Design review of a minibinder against an Alkalilimnicola ehrlichii carrier domain

The surface covered by the binder ran along the acidic, partly hydrophobic C-terminal stretch of a carrier domain-containing protein from Alkalilimnicola ehrlichii. It also took in a neighbouring patch near the N-terminus and a short segment from the middle of the chain. Every structure and binding outcome here was predicted, and nothing was measured.

Target sequence: MYVAPRNPTEERIAALWQELLNVEKVGVYDNFFQVGGNSLIASRLLYRIHDVFEVELPLSQLFEATTVAAIAEMVEEQILREVDALSEHEAEALVD

Starting binder, 91 residues: SIEEKFKRLKKAARKEVKKLLREPPHSEEEAEKLLKEPLEKLMEAFIEILEENEDIDEETEEELFKLVIQLMKILFRIWSILYEELVEKKQ

The binder met the target with helices 1 and 3. Each step altered the best design so far, called the parent sequence, and was compared with it.

Step 1. The binder received Leu21→Phe + Ile81→Val + Glu85→Leu, and the predicted outcome was an improvement. In helix 1, Phe21 kept the leucine's packing on target Glu76 and Ile79 but lost its hydrogen bonds to Thr9. In helix 3, Val81 stayed on target Phe53 and exchanged Val52 for Arg12. Leu85 gave up a salt bridge with target Arg12 to lie against Pro8, Glu11 and Arg12, while binder Glu88 took over the bridge. Added nonpolar coverage may have helped, though no change could be credited individually. All three were carried forward.

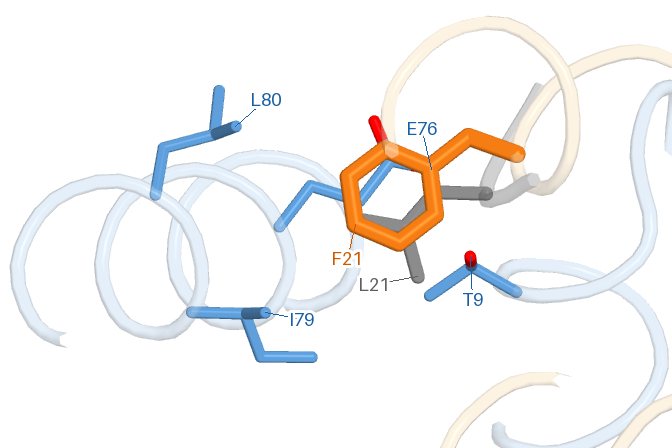
Leu21→Phe, with the old side chain in gray, the new one in orange and target Thr9, Glu76, Ile79 and Leu80 in blue. These views use one predicted model apiece and draw its polar contacts as dashes; the discussion ignores those that don't recur across predictions.

Step 2. Following Glu59→Asp, the binder was predicted to bind about as strongly as before. Neither acid made steady contact with the target from this helix 3 position, which probably explained why a shorter side chain mattered little. The parent sequence was retained.

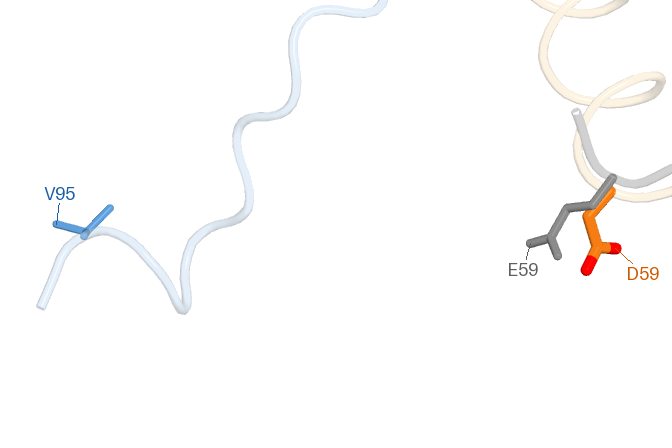
Glu59→Asp, with target Val95.

Step 3. With Leu67→Arg, the binder was expected to bind less tightly. The leucine in helix 3 had packed on target Leu86, whereas arginine only grazed Leu86 and Glu90. Binder Lys10 also lost its hydrogen bonds to the backbone of target Asp84 and Leu86. A charged side chain seemed a poor substitute in this hydrophobic contact, even with an acid nearby, and Leu67 stayed.

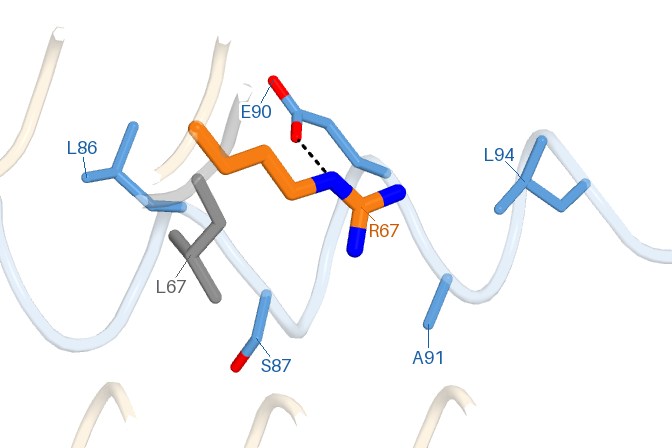
Leu67→Arg, with target Leu86, Ser87 and Glu90.

Step 4. The change Gln70→Ser left predicted binding about the same. Serine still rested against target Leu86 from helix 3, suggesting that the full length of glutamine was not needed. Binder Lys10 lost its packing on Leu86 at no evident cost. The change was not adopted.

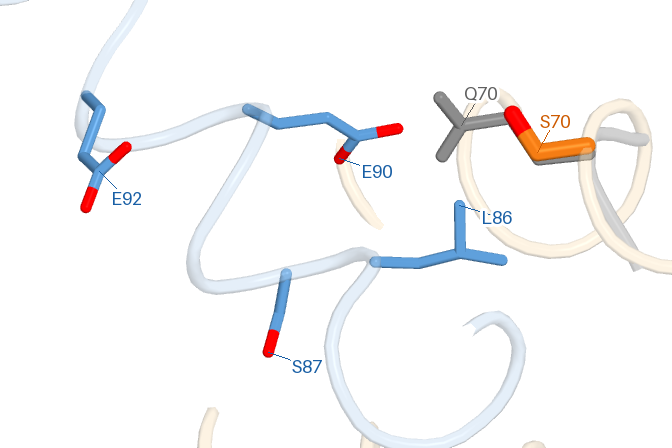
Gln70→Ser, with target Leu86, Ser87 and Glu90.

Step 5. Following Lys10→Tyr + Arg14→Tyr, the binder was predicted to bind far more weakly, and it could not be placed reliably on the target. In helix 1 of the parent sequence, Lys10 had packed on target Val83, Asp84 and Leu86 and hydrogen-bonded to the backbone of the latter two. Arg14 had lain on target Leu80 and formed a salt bridge with Asp84. Bulky, neutral rings probably could not replace these flexible, positive side chains, although the two effects were not separated. Both changes were dropped.

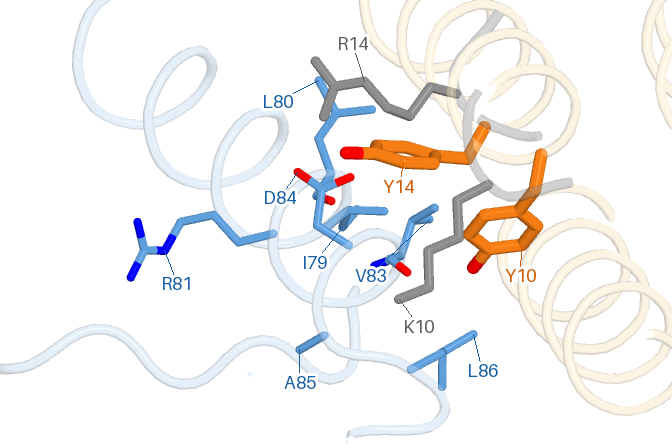
Lys10→Tyr + Arg14→Tyr overlaid on the parent's pose, with target Leu80, Val83, Asp84 and Leu86.

Step 6. With Glu63→Asp, the binder was expected to bind about as tightly. The glutamate in helix 3 had no lasting target contact, and the aspartate sat near the like charge of target Glu92. Any repulsion was apparently too small to matter, and the parent sequence stood.

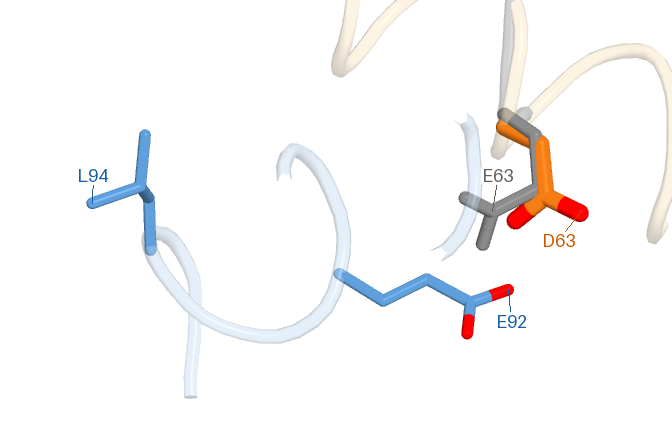
Glu63→Asp, with target Glu92 and Leu94.

Step 7. The binder received Arg22→Asn, and the predicted outcome was a decline. In the parent sequence this helix 1 arginine only brushed target Asn7 and Pro8, as did the asparagine. Elsewhere, binder Ile74 lost contact with target Leu86, but that had also happened without penalty in step 2. The contacts therefore offered little explanation, and Arg22 was kept.

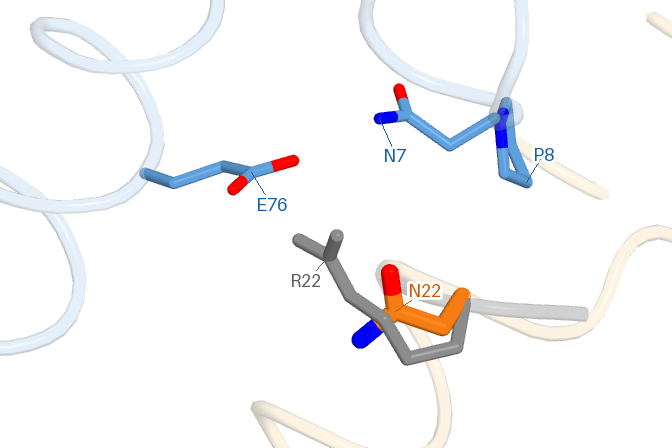
Arg22→Asn, with target Asn7, Pro8 and Glu76.

Step 8. Following Phe21→Lys, predicted binding was far weaker, with no dependable binding arrangement. The ring had rested on target Ile79 and Glu76. Lysine might in principle have paired with the glutamate, but the result suggested that nonpolar packing was worth much more here. Phe21 remained.

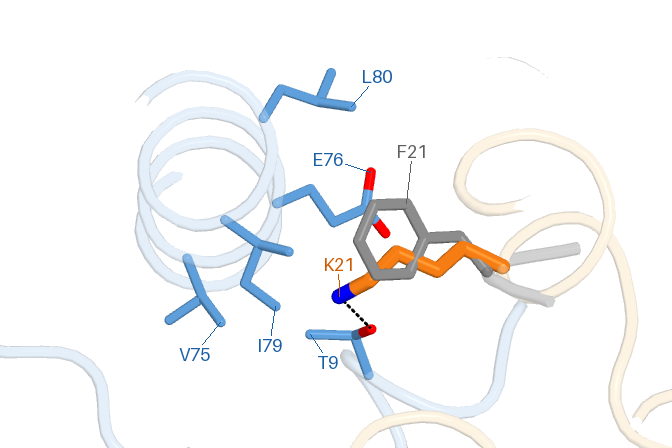
Phe21→Lys, with target Thr9, Glu76, Ile79 and Leu80.

Step 9. With Arg22→Phe, the binder was expected to bind less tightly. The ring made only the same glancing contact with target Asn7 and Pro8. Since a small polar residue and a large aromatic one had both fallen short, the arginine's charge may have been useful near this acidic target. It had formed a salt bridge with target Glu76 in the starting design, though not in the parent sequence. Arg22 again stayed.

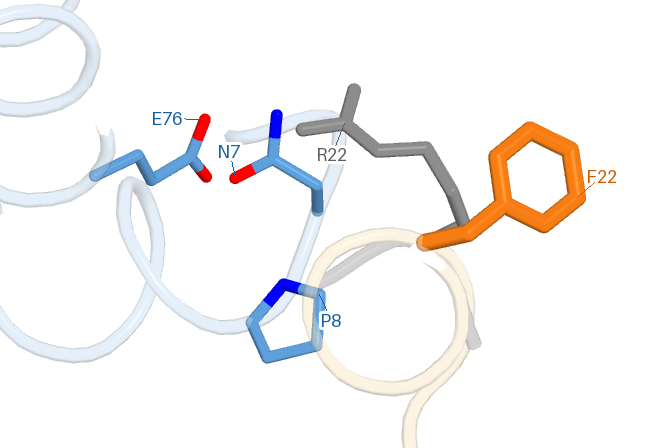
Arg22→Phe, with target Asn7, Pro8 and Glu76.

Step 10. The changes Lys10→Glu + Phe21→Glu brought a large decline in predicted binding and left the binder's position uncertain. One put an acid where lysine had hydrogen-bonded to the backbone of target Asp84. The other replaced the ring on target Ile79 with an acid beside Glu76. Repulsion and lost packing were both plausible causes, and neither change was kept.

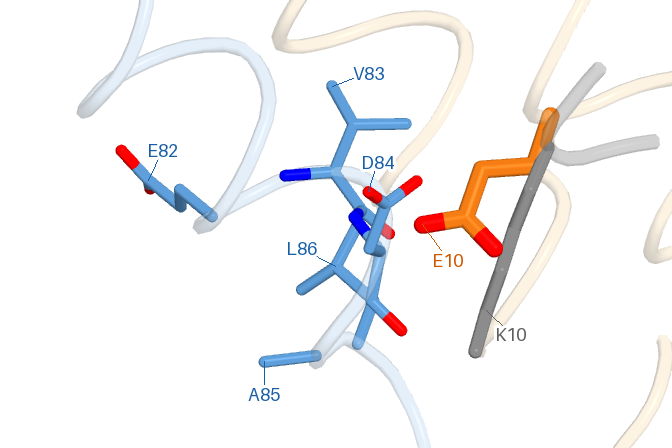
Lys10→Glu overlaid on the parent's pose, with target Val83, Asp84 and Leu86.

Step 11. Following Lys10→Glu alone, the binder was predicted to bind more weakly. Glutamate gained a hydrogen bond to target Ser87, but it faced the like charge of Asp84 and could not donate the lysine's hydrogen bonds to the backbone. Binder Leu71 lost target Leu86, and new packing by binder Phe6 and Glu59 on the target's C-terminal tail evidently did not compensate. The decline was smaller than in step 10, implying that Phe21→Glu had added to that loss. Lys10 was retained.

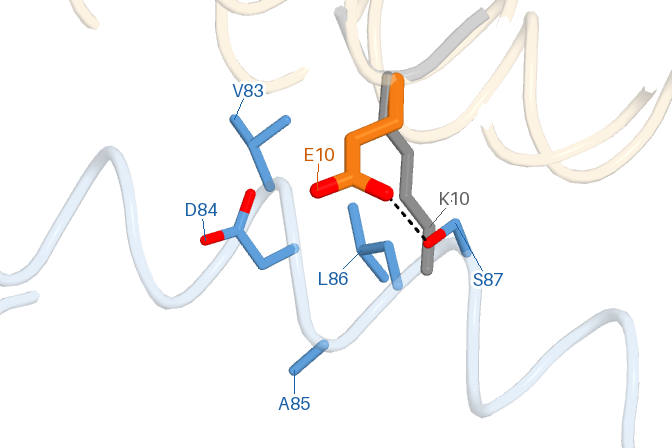
Lys10→Glu, with target Val83, Asp84, Leu86 and Ser87.

Step 12. With Glu3→Ala + Phe21→Asn + Glu59→Ile, the binder was expected to bind far less tightly, and no trustworthy complex emerged. Glu3, early in helix 1, had touched target His89, while Glu59 had no steady partner. Losing the ring on target Glu76 and Ile79 was the likeliest cause, given step 8, but it was not isolated here. All three changes were discarded.

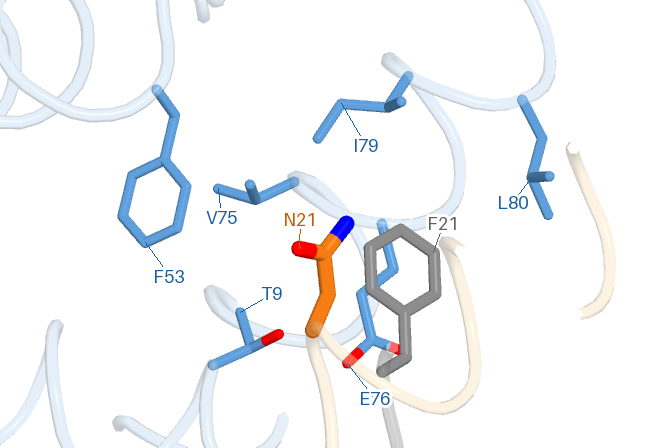
Phe21→Asn overlaid on the parent's pose, with target Glu76, Ile79 and Leu80.

Step 13. The binder received Glu3→Arg, and the predicted outcome was an improvement. Arginine gave up the contact with target His89 and came only into light contact with Glu92. Binder Phe6 gained packing on target Ala91, and binder Glu59 and Thr60 on Leu94. Reversing the charge may have made the acidic tail easier to accommodate, even without a salt bridge from Arg3. This variant became the parent sequence.

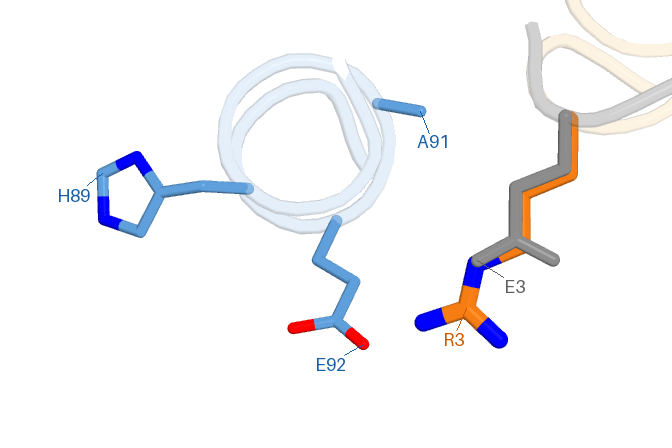
Glu3→Arg, with target His89, Ala91 and Glu92.

Step 14. Following Val17→Leu, the binder was predicted to bind more strongly. Valine had reached only target Leu80 from helix 1, whereas the longer leucine covered both Ile79 and Leu80, probably filling this hydrophobic patch better. Binder Lys18 drew away from Leu80, but Arg14 gained packing on target Val83 and Asp84, and Lys10 formed a salt bridge with target Glu88. Leu17 was carried forward.

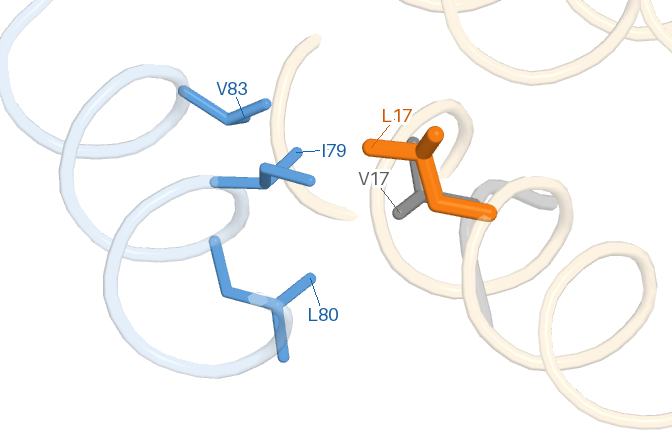
Val17→Leu, with target Ile79, Leu80 and Val83.

Step 15. With Leu67→Val + Gln70→Asn, the binder was expected to bind less tightly. Valine scarcely reached target Leu86. Asparagine still packed there but lost the hydrogen bond that Gln70 now made to target Ser87, and binder Ile2 lost its hold on target Val95 and Asp96. Steps 3 and 4 made position 67 the likelier source of the decline, although on an earlier parent sequence. Neither change was adopted.

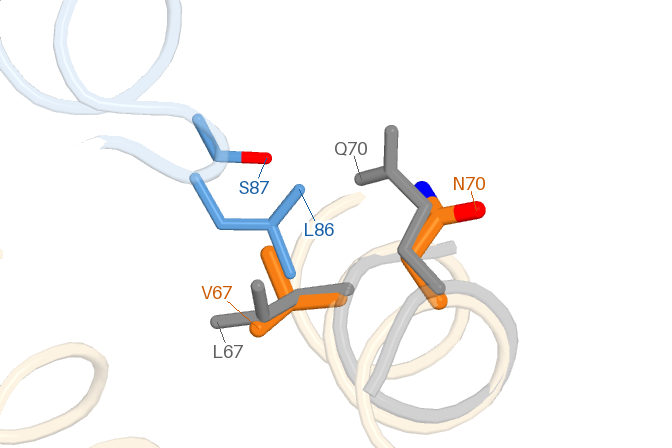
Leu67→Val + Gln70→Asn, with target Leu86 and Ser87.

Step 16. The changes Lys18→Glu + Phe21→Trp + Leu85→Ile produced a large decline in predicted binding. Glu18 skimmed target Leu80 as the lysine had, and Ile85 kept the contacts with target Pro8, Glu11 and Arg12. Trp21 still packed on target Glu76, Ile79 and Leu80 and added a hydrogen bond to Thr9, yet binder Leu17 lost both Ile79 and Leu80. The larger ring may have crowded out its neighbour, but the added negative charge or the branching of isoleucine could also have contributed. The parent sequence was unchanged.

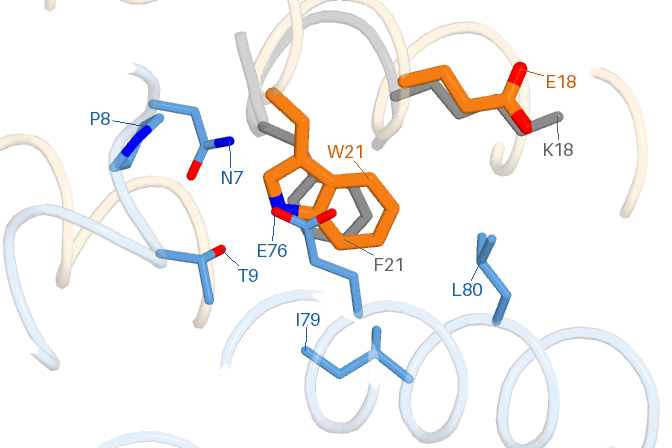
Lys18→Glu + Phe21→Trp, with target Thr9, Glu76, Ile79 and Leu80.

Step 17. Following Lys7→Glu, the binder was predicted to bind about as strongly as before. Neither residue engaged the target steadily from this helix 1 position. The salt bridge between binder Lys10 and target Glu88 disappeared, suggesting that it had contributed little. Lys7 stayed.

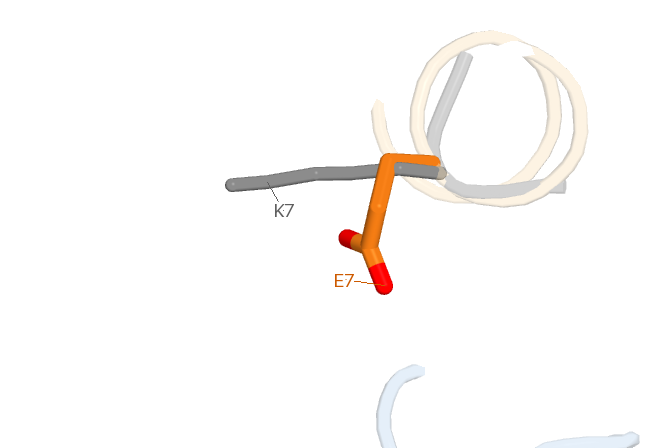
Lys7→Glu, with no target residue close enough to be drawn.

Step 18. With Glu61→Lys + Leu82→Asn, both in helix 3, the binder was expected to bind more tightly. Position 61 had no regular target contact before or after, and Asn82 lay against target Pro8 as the leucine had. Binder Val81 gained packing on target Val52, while binder Glu84 lost a salt bridge with target Arg12. A more positive charge may have suited the acidic target, but the contacts did not clearly explain the gain or assign it to either change. Both were kept.

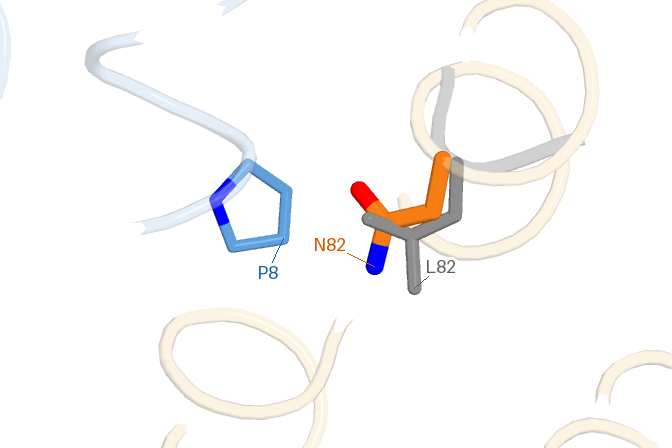
Leu82→Asn, with target Pro8.

The design from step 18 was the best overall, with a confidently modelled interface and predicted binding far better than at the start. It carried Glu3→Arg + Val17→Leu + Leu21→Phe + Glu61→Lys + Ile81→Val + Leu82→Asn + Glu85→Leu.

Final sequence: SIREKFKRLKKAARKELKKLFREPPHSEEEAEKLLKEPLEKLMEAFIEILEENEDIDEETKEELFKLVIQLMKILFRIWSVNYELLVEKKQ

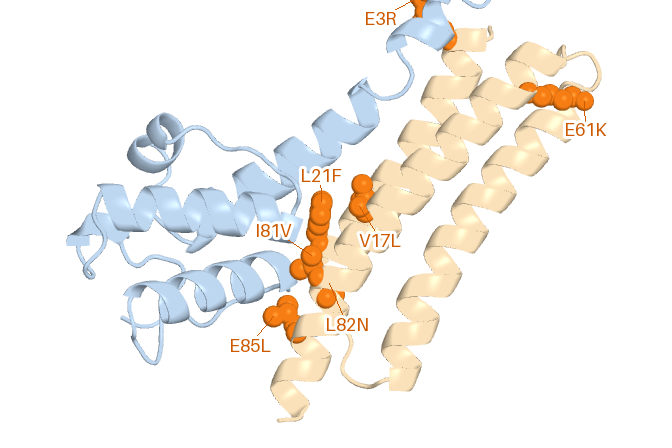
The whole final complex, with the target in pale blue, the binder in pale orange and the side chains that differ from the start as orange spheres.

The predictions favored a binder that covered the target's hydrophobic strip of Ile79, Leu80, Val83 and Leu86 with well-fitted nonpolar side chains. That meant leucine at binder positions 17 and 67 and phenylalanine at 21, accompanied by Leu71, Ile74 and Ile78, which were never varied. At one end of the interface, binder Val81 and Leu85 covered the patch around target Pro8, Arg12 and Phe53. At the other, binder Ile2 and Phe6 held the tail around target Leu94.

Along the acidic edge, the predictions favored positive side chains: binder Lys10 and Arg14 at target Asp84, Arg3 near the tail, and Arg22, whose role was unresolved. The untested binder Arg77 paired with target Glu54 and Glu82, while binder Glu88 complemented target Arg12. The substitutions tried singly at binder positions 7, 59, 63 and 70 made little difference.

The predictions argued against an acid at binder position 10, a charge at 21 or 67, and removal of Arg22. Less firmly, because they were tried only in combination, they disfavored tyrosines at 10 and 14, asparagine or tryptophan at 21, and valine at 67.